An exposed hydrophobic patch with polar borders poses a problem of fit: a binder must exclude water from the nonpolar side chains without stranding nearby charges and hydrogen-bonding groups. On this Streptomyces acyl carrier protein, the site combined leucine-rich helical surface and an adjoining loop with a serine and an arginine. The starting design was a 74-residue minibinder that approached it with two helices. All structures and binding outcomes described here were predicted by computation, and none came from an experiment.

Target sequence: MNSAPLKAWIVQQFVPDITPAELDDDYDLIDSGLVDSLRLLRLIAWVCDANGIPPGEVQLTPDNFRSVNAIQAFVESAAAPHNSSKRDTK

Starting binder sequence: SSEEAREKLEEIKELYAFLKELKENVEEQIEEKKEEGEDIEELLEQLEFIEELKEQFEEKIEEYEEIIKELEED

This is the structural model for those sequences.
């Protein structure tokens, strides 16, 4: 699975002074204070919209949104019949 | 500006409504599991987290409402 769009969005929204590559996939977004309640809900809304996840499938725990890796795992488990990576449509 | 503050407040209120929808979903799941005698500890953790977020959103809403009130008194 490619995390580049997620990391780019997080950097652009919350820490635009670094590059996406500088954001470690295991960096704790919540305990670091980078993502407060408003930013968290904004992030969840974007993730659900980008991946077609209905609100009723959101399991709102800190663990699910604590890091880029955690968010990707949540998306993979909650995505409709898609695999963990985007398929080529050709 | 007053227009920017109103737009921000509107976004905050929409996200707050989304959070309340998530809370209702968790509460419904809790009731279902209680009727089946199943473990609800994970759902309680979700509810506690949601309550903390709700309190923080309520503070943000009050802050922006006060900002807008002061701007509109001019």
């Amino acid at each position: 699975m490619n995390s580049a769009p997620l990391k780019a969005w997080i950097v652009q929204q919350f820490v635009p002074d670094i590059t996406p590559a500088e954001l470690d996939d295991d960096y704790d977004l919540i305990d670091s204070g980078l993502v407060d309640s408003l930013r968290l809900l904004r992030l969840i809304a974007w993730v659900c919209d980008a991946n077609g996840i209905p609100p009723g499938e959101v399991q709102l725990t800190p663990d699910n949104f604590r890091s880029v890796n955690a968010i990707q795992a949540f998306v993979e488990s909650a995505a409709a019949p898609h695999n963990s990576s985007k398929r080529d449509t050709k | 500006s007053s227009e920017e503050a109103r737009e921000k407040l509107e976004e905050i209120k929409e996200l707050y409504a989304f959070l309340k929808e998530l809370k209702e979903n968790v509460e419904e799941q809790i009731e279902e599991k209680k009727e089946e005698g199943e473990d609800i500890e994970e759902l309680l953790e979700q509810l506690e987290f949601i309550e903390e977020l709700k309190e923080q959103f309520e503070e943000k809403i009050e802050e922006y409402e006060e900002i807008i009130k002061e701007l509109e008194e001019d």

Every change refers to the binder. Each mutant was made from, and compared with, the best design up to that point, called the current lead.

## Mutant 1

E11G/L15Y/Q46E/F49N was predicted to destabilize the complex severely. On helix 1, E11 had formed a salt bridge with target R42, and L15 had rested against target L41 and R42. On helix 2, Q46 had hydrogen-bonded to the backbone of target L60, while F49 covered target L40, L60, T61 and P62. The mutant could not be placed reliably, and no single change could be blamed.

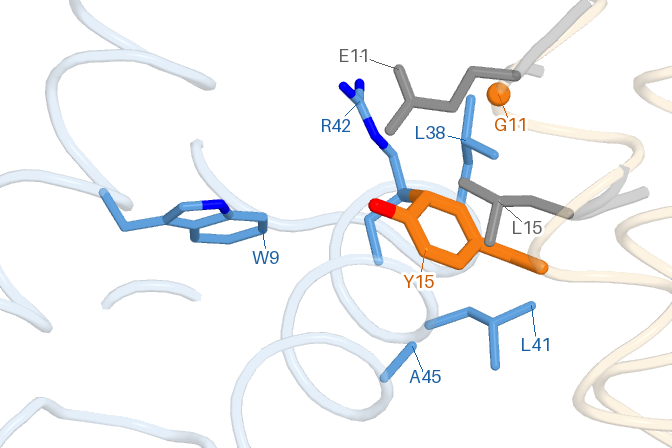
L15Y and E11G near target L38, L41 and R42, with old side chains in gray, new ones in orange and target residues in blue. Here and below, any dashes link polar atoms that lie close in one sampled model; the text counts only contacts that most of the models share.

## Mutant 2

F49H alone was predicted to cause a large loss of stability in the complex, and no dependable binding mode emerged. Histidine kept a flat ring but was smaller and more polar, probably a poor cover for target L40, L60 and P62.

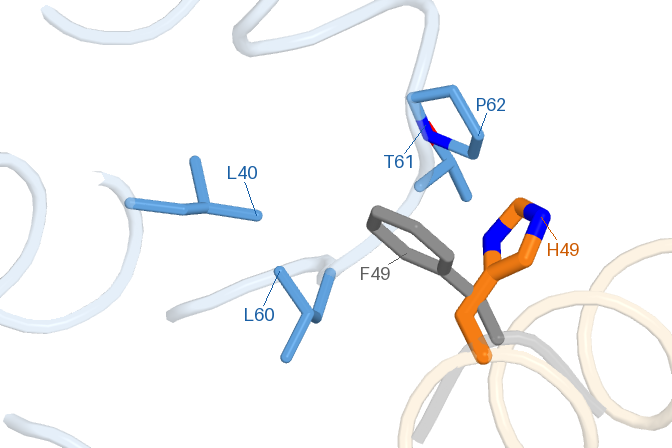
F49H, overlaid on the earlier design's pose, beside target L40, L60, T61 and P62.

## Mutant 3

With F49I, the prediction was again a strongly destabilized complex, its arrangement uncertain. Because isoleucine is nonpolar, hydrophobicity alone seemed insufficient here. A short, branched side chain presumably could not span target L40 and the L60–P62 stretch as the phenyl ring had.

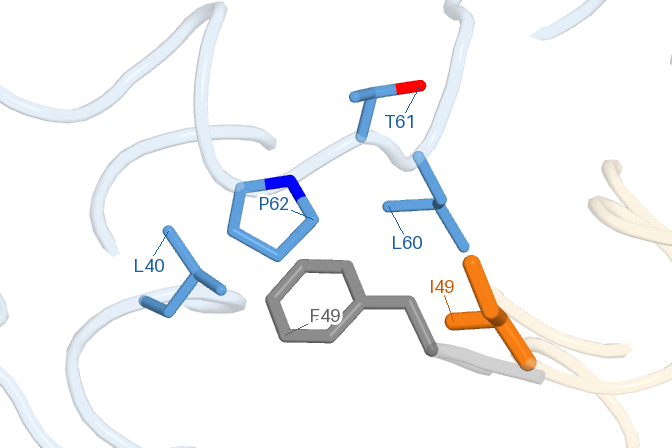
F49I beside target L40, L60, T61 and P62.

## Mutant 4

L15W was predicted to destabilize the complex greatly. Leucine had fitted against target L41 and R42, whereas the tryptophan mutant found no convincing placement. The bulky indole may have held helix 1 away from the target.

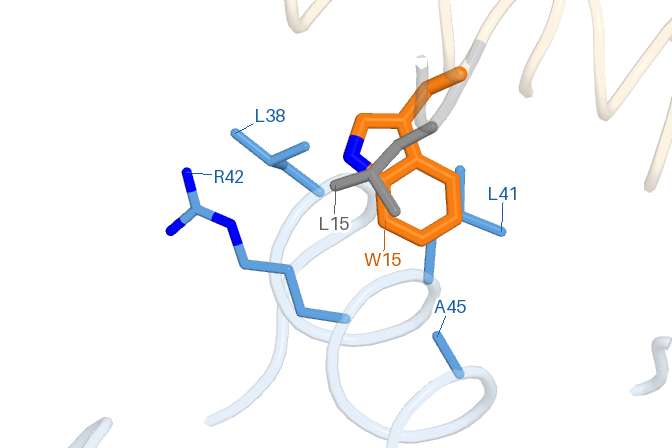
L15W with target L38, L41, R42 and A45.

## Mutant 5

Marked destabilization of the complex was predicted for Q56H. The glutamine, on helix 2, had lain against target S37 and hydrogen-bonded to it. The mutant's position on the target was unresolved, but a rigid imidazole may have been difficult to accommodate beside the serine.

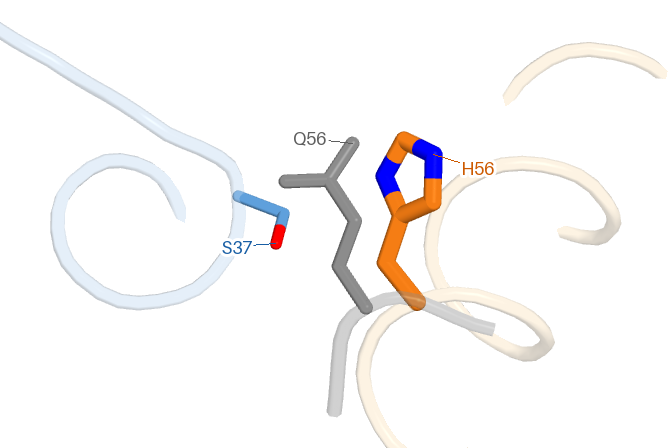
Q56H next to target S37.

## Mutant 6

The helix 1 change L19S was predicted to leave the complex far less stable, with no trustworthy geometry. L19 had touched target L41, as had binder L15, F18 and F57. A small, polar serine probably left a gap in this hydrophobic cluster.

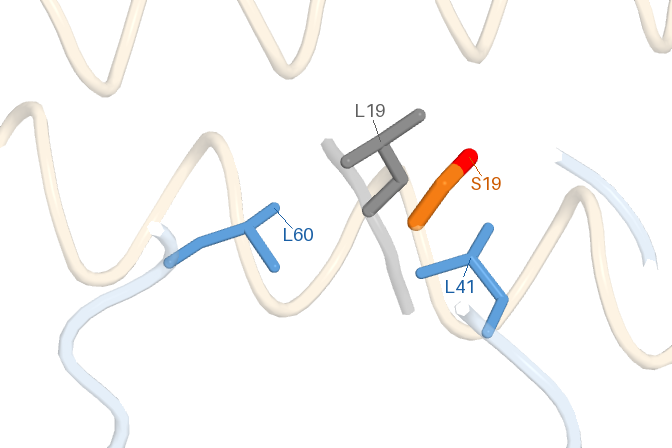
L19S near target L41 and L60.

## Mutant 7

Together, E11W/L22M/F49L/Q56W were predicted to destabilize the complex heavily. They removed the carboxylate paired with target R42, altered the leucine touching target P55 and V58, took away the ring at position 49 and introduced an indole where glutamine had met target S37. Without a reliable structure, their effects could not be separated.

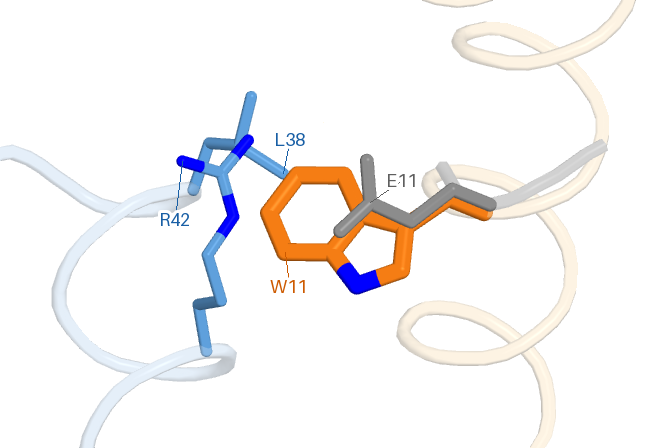
E11W, superimposed on the earlier design's pose, near target L38 and R42.

## Mutant 8

L22I was predicted to stabilize the complex, and this mutant became the current lead. The helix 1 leucine had contacted target P55 and V58; isoleucine kept V58 and exchanged P55 for L60. As the two side chains are isomers, the gain probably came from shape, with the shifted branch reaching a target leucine already engaged by binder F49, I50 and L53.

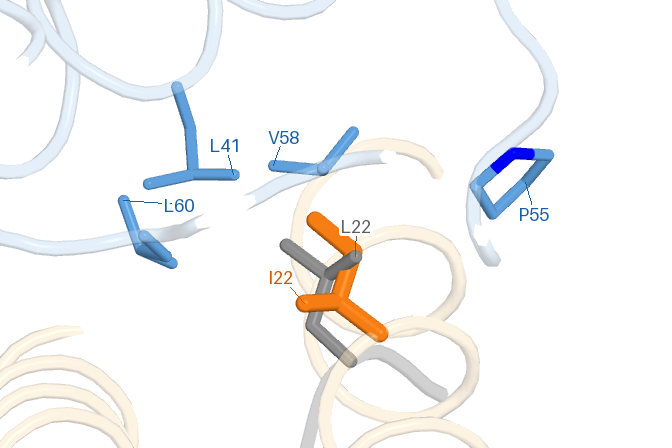
L22I among target L41, P55, V58 and L60.

## Mutant 9

E48A left the predicted stability of the complex essentially unchanged and was not kept. Neither side chain made lasting contact with the target from this helix 2 position, consistent with a dispensable charge.

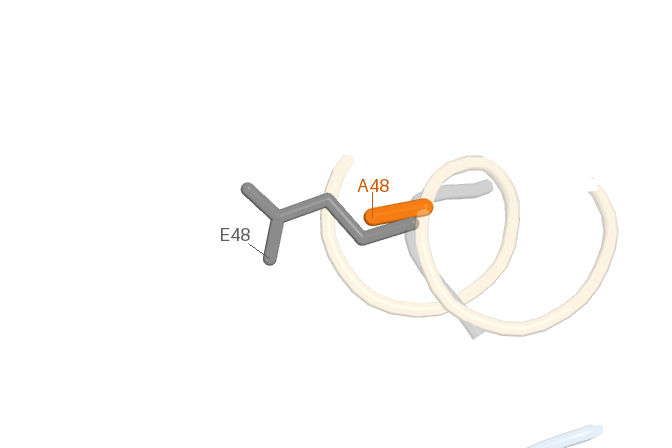
E48A, with no target residue close enough to be drawn.

## Mutant 10

Q29K/E35T/G37R/Q56D was predicted to stabilize the complex, and all four changes joined L22I in the current lead. On helix 1, Q29 had only grazed target G56, whereas the longer lysine donated a hydrogen bond to its backbone. Binder D56 stayed against target S37 but lacked the glutamine's hydrogen bond. Positions 35, in helix 1, and 37, in the binder's loop, had no persistent target contact before or after. The lysine's bond was a plausible contributor, although no change was tested alone.

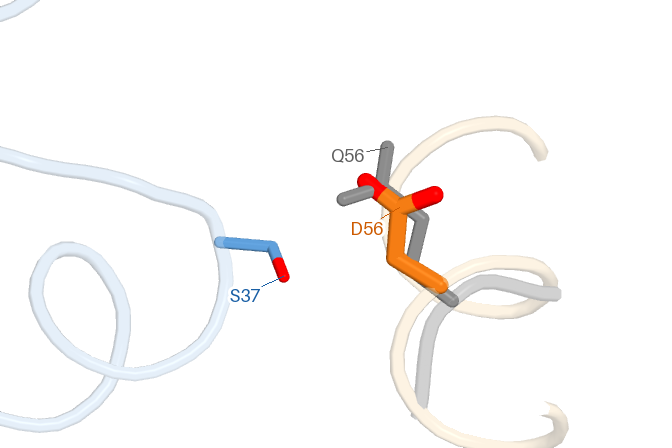
Q56D next to target S37.

## Mutant 11

No appreciable shift in complex stability was predicted for E21R, which was set aside. The helix 1 glutamate had leaned on target P55, and arginine only brushed it. Tolerance of a charge reversal suggested that this contact mattered little.

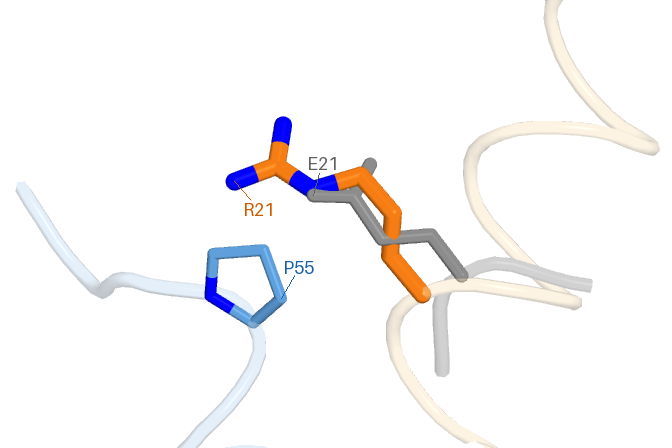
E21R beside target P55.

## Mutant 12

L15F/E21F/L53Y/D56H was predicted to destabilize the complex sharply and gave no credible bound arrangement. Rings replaced L15, which in the current lead touched target L38, L41 and R42; E21, at target P55; L53, against target S37, L40 and L60; and D56, also at S37. Crowding was a possible cause, since tryptophan at 15 and histidine at 56 had each been unfavorable alone.

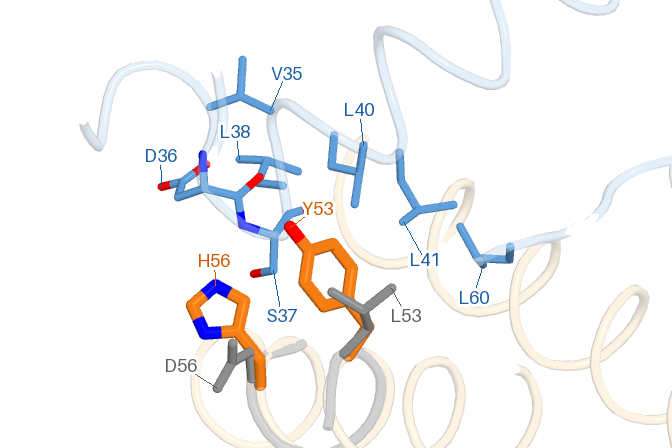
L53Y and D56H, laid onto the earlier design's pose, near target S37, L40, L41 and L60.

## Mutant 13

For I30H, the complex was predicted to be much less stable. Neither side chain at this helix 1 position steadily touched the target, so the contacts offered no explanation. Histidine may have disturbed packing between the binder's own helices.

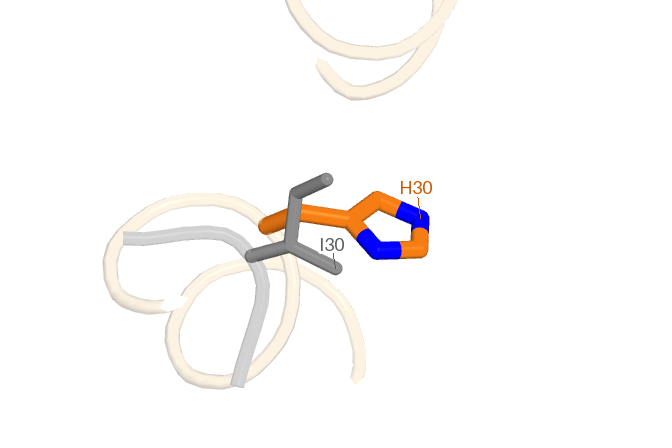
I30H, with no target residue within drawing range.

## Mutant 14

F18L was predicted to be roughly neutral for the complex and was not adopted. Phenylalanine had reached from helix 1 to target L41, I44, A45 and P55, and leucine retained all but I44. A medium-sized nonpolar side chain apparently sufficed.

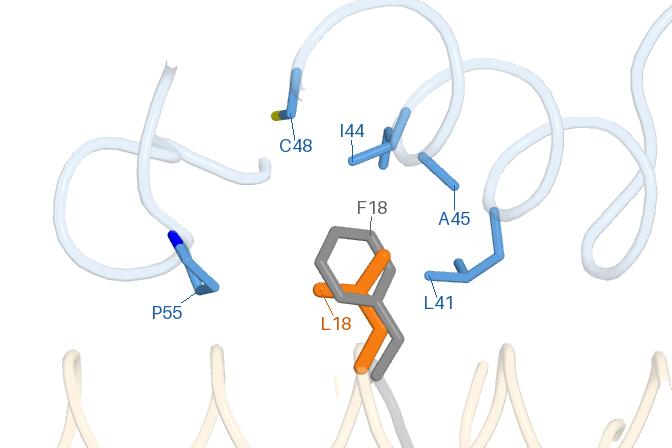
F18L with target L41, I44, A45, C48 and P55.

## Mutant 15

Predicted stability stayed about level with K60A, and the current lead was retained. This helix 2 position had no sustained target contact in either form. Binder D56 gained a hydrogen bond to target S37, without evident benefit.

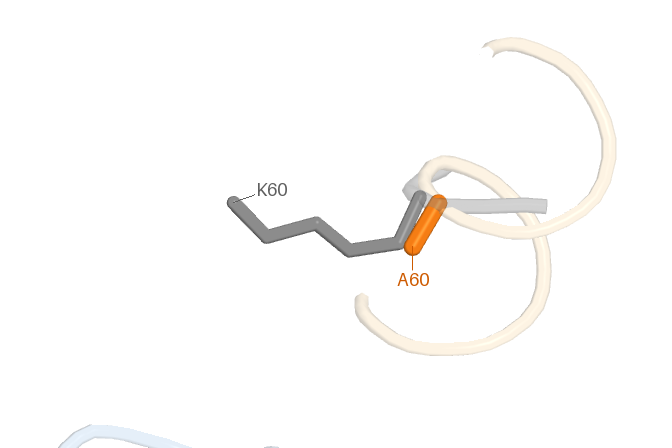
K60A, with no target residue near enough to show.

## Mutant 16

E11R/F18T/E21D/F49Y was predicted to destabilize the complex substantially. Binder R11 put a positive charge next to target R42 in place of the salt bridge. T18 lost the phenylalanine's broad coverage and scarcely reached target L41, while D21 no longer held contact with target P55. Y49 kept the same partners as F49. Repulsion and lost nonpolar burial were likely causes, though neither was isolated and a cost from the tyrosine hydroxyl remained possible.

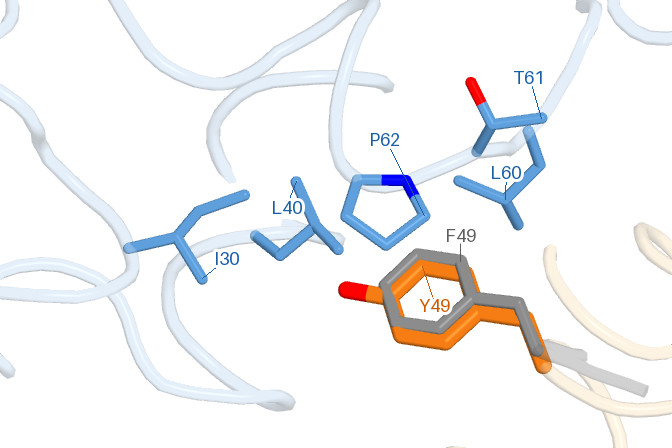
F49Y near target L40, L60, T61 and P62.

## Mutant 17

E42M was predicted neither to stabilize nor to destabilize the complex noticeably, and was not carried forward. The helix 2 glutamate had only skimmed target Q59, and methionine made no regular contact, so there was probably little to lose.

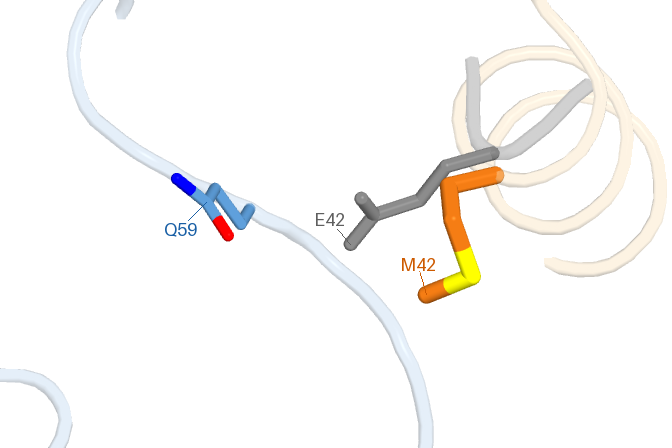
E42M near target Q59.

## Mutant 18

A large destabilization of the complex was predicted for L15I/F18W/E21L/E42N. Binder I15 kept target L41 and R42 but lost L38. W18 still met target I44 and A45 and reached C48, but gave up L41 and P55. L21 preserved the contact with target P55, and N42 grazed target T61 instead of Q59. Elsewhere, binder L53 traded target L40 for L41, and binder D56 hydrogen-bonded to target S37. The combined changes may have unsettled the fit around the target's leucines.

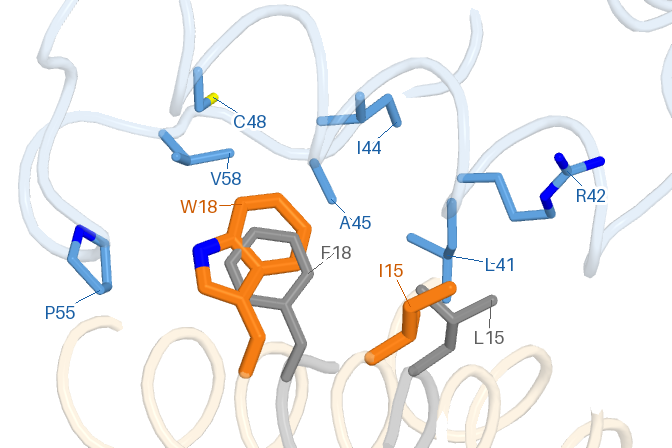
F18W and L15I near target L41, R42, I44, A45, C48 and P55.

## Mutant 19

F49E was predicted to destabilize the complex profoundly. Of the target residues that phenylalanine had covered, glutamate retained only P62, losing L40, L60 and T61. Binder L53 also lost target L40, and a new hydrogen bond from binder D56 to target S37 did not compensate. A carboxylate, costly to strip of water, was presumably ill suited to this nonpolar surface.

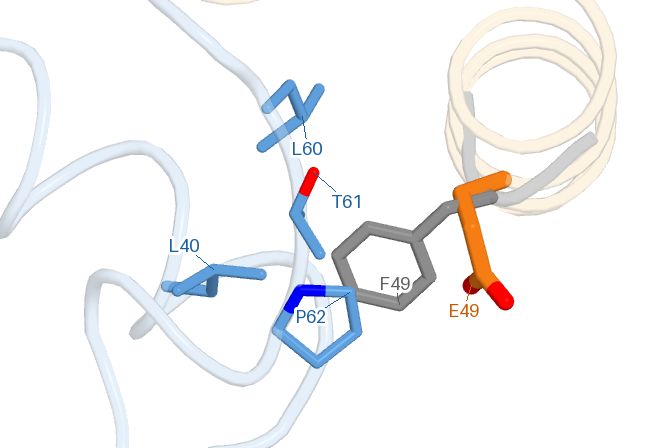
F49E beside target L40, L60, T61 and P62.

## The final design and the preferences of the site

The best design overall was mutant 10, carrying L22I/Q29K/E35T/G37R/Q56D. It was predicted to form a more stable complex than the starting design, with a confidently modelled interface.

Final binder sequence: SSEEAREKLEEIKELYAFLKEIKENVEEKIEEKKTEREDIEELLEQLEFIEELKEDFEEKIEEYEEIIKELEED

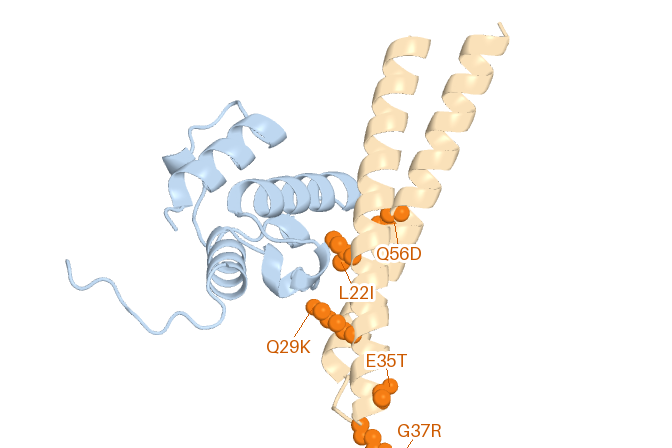
The whole final complex, with the target in pale blue, the binder in pale orange and side chains that differ from the start as orange spheres.

The predictions favored a closely fitted nonpolar surface over target L38, L40, L41, V58 and L60. On helix 1, this meant leucines at 15 and 19, phenylalanine or leucine at 18, and isoleucine at 22, the only change predicted to help on its own. On helix 2, they favored phenylalanine at 49, spanning target L40 and L60–P62. Binder I12, I50, L53 and F57 completed this surface but were never changed individually.

At the border, the favored design paired E11 with target R42, directed Q46 and K29 to the backbones of target L60 and G56, and placed D56 against target S37, a position where glutamine also served. Support for these polar pairings was less direct, coming mainly from modelled contacts and combined changes. Binder positions 21, 42, 48 and 60 each tolerated the single change tried.

The predictions argued against histidine, isoleucine or glutamate at binder position 49, tryptophan at 15, serine at 19 and histidine at 56, and more tentatively against a positive charge facing target R42. They also favored keeping binder I30, even though it made no steady contact with the target.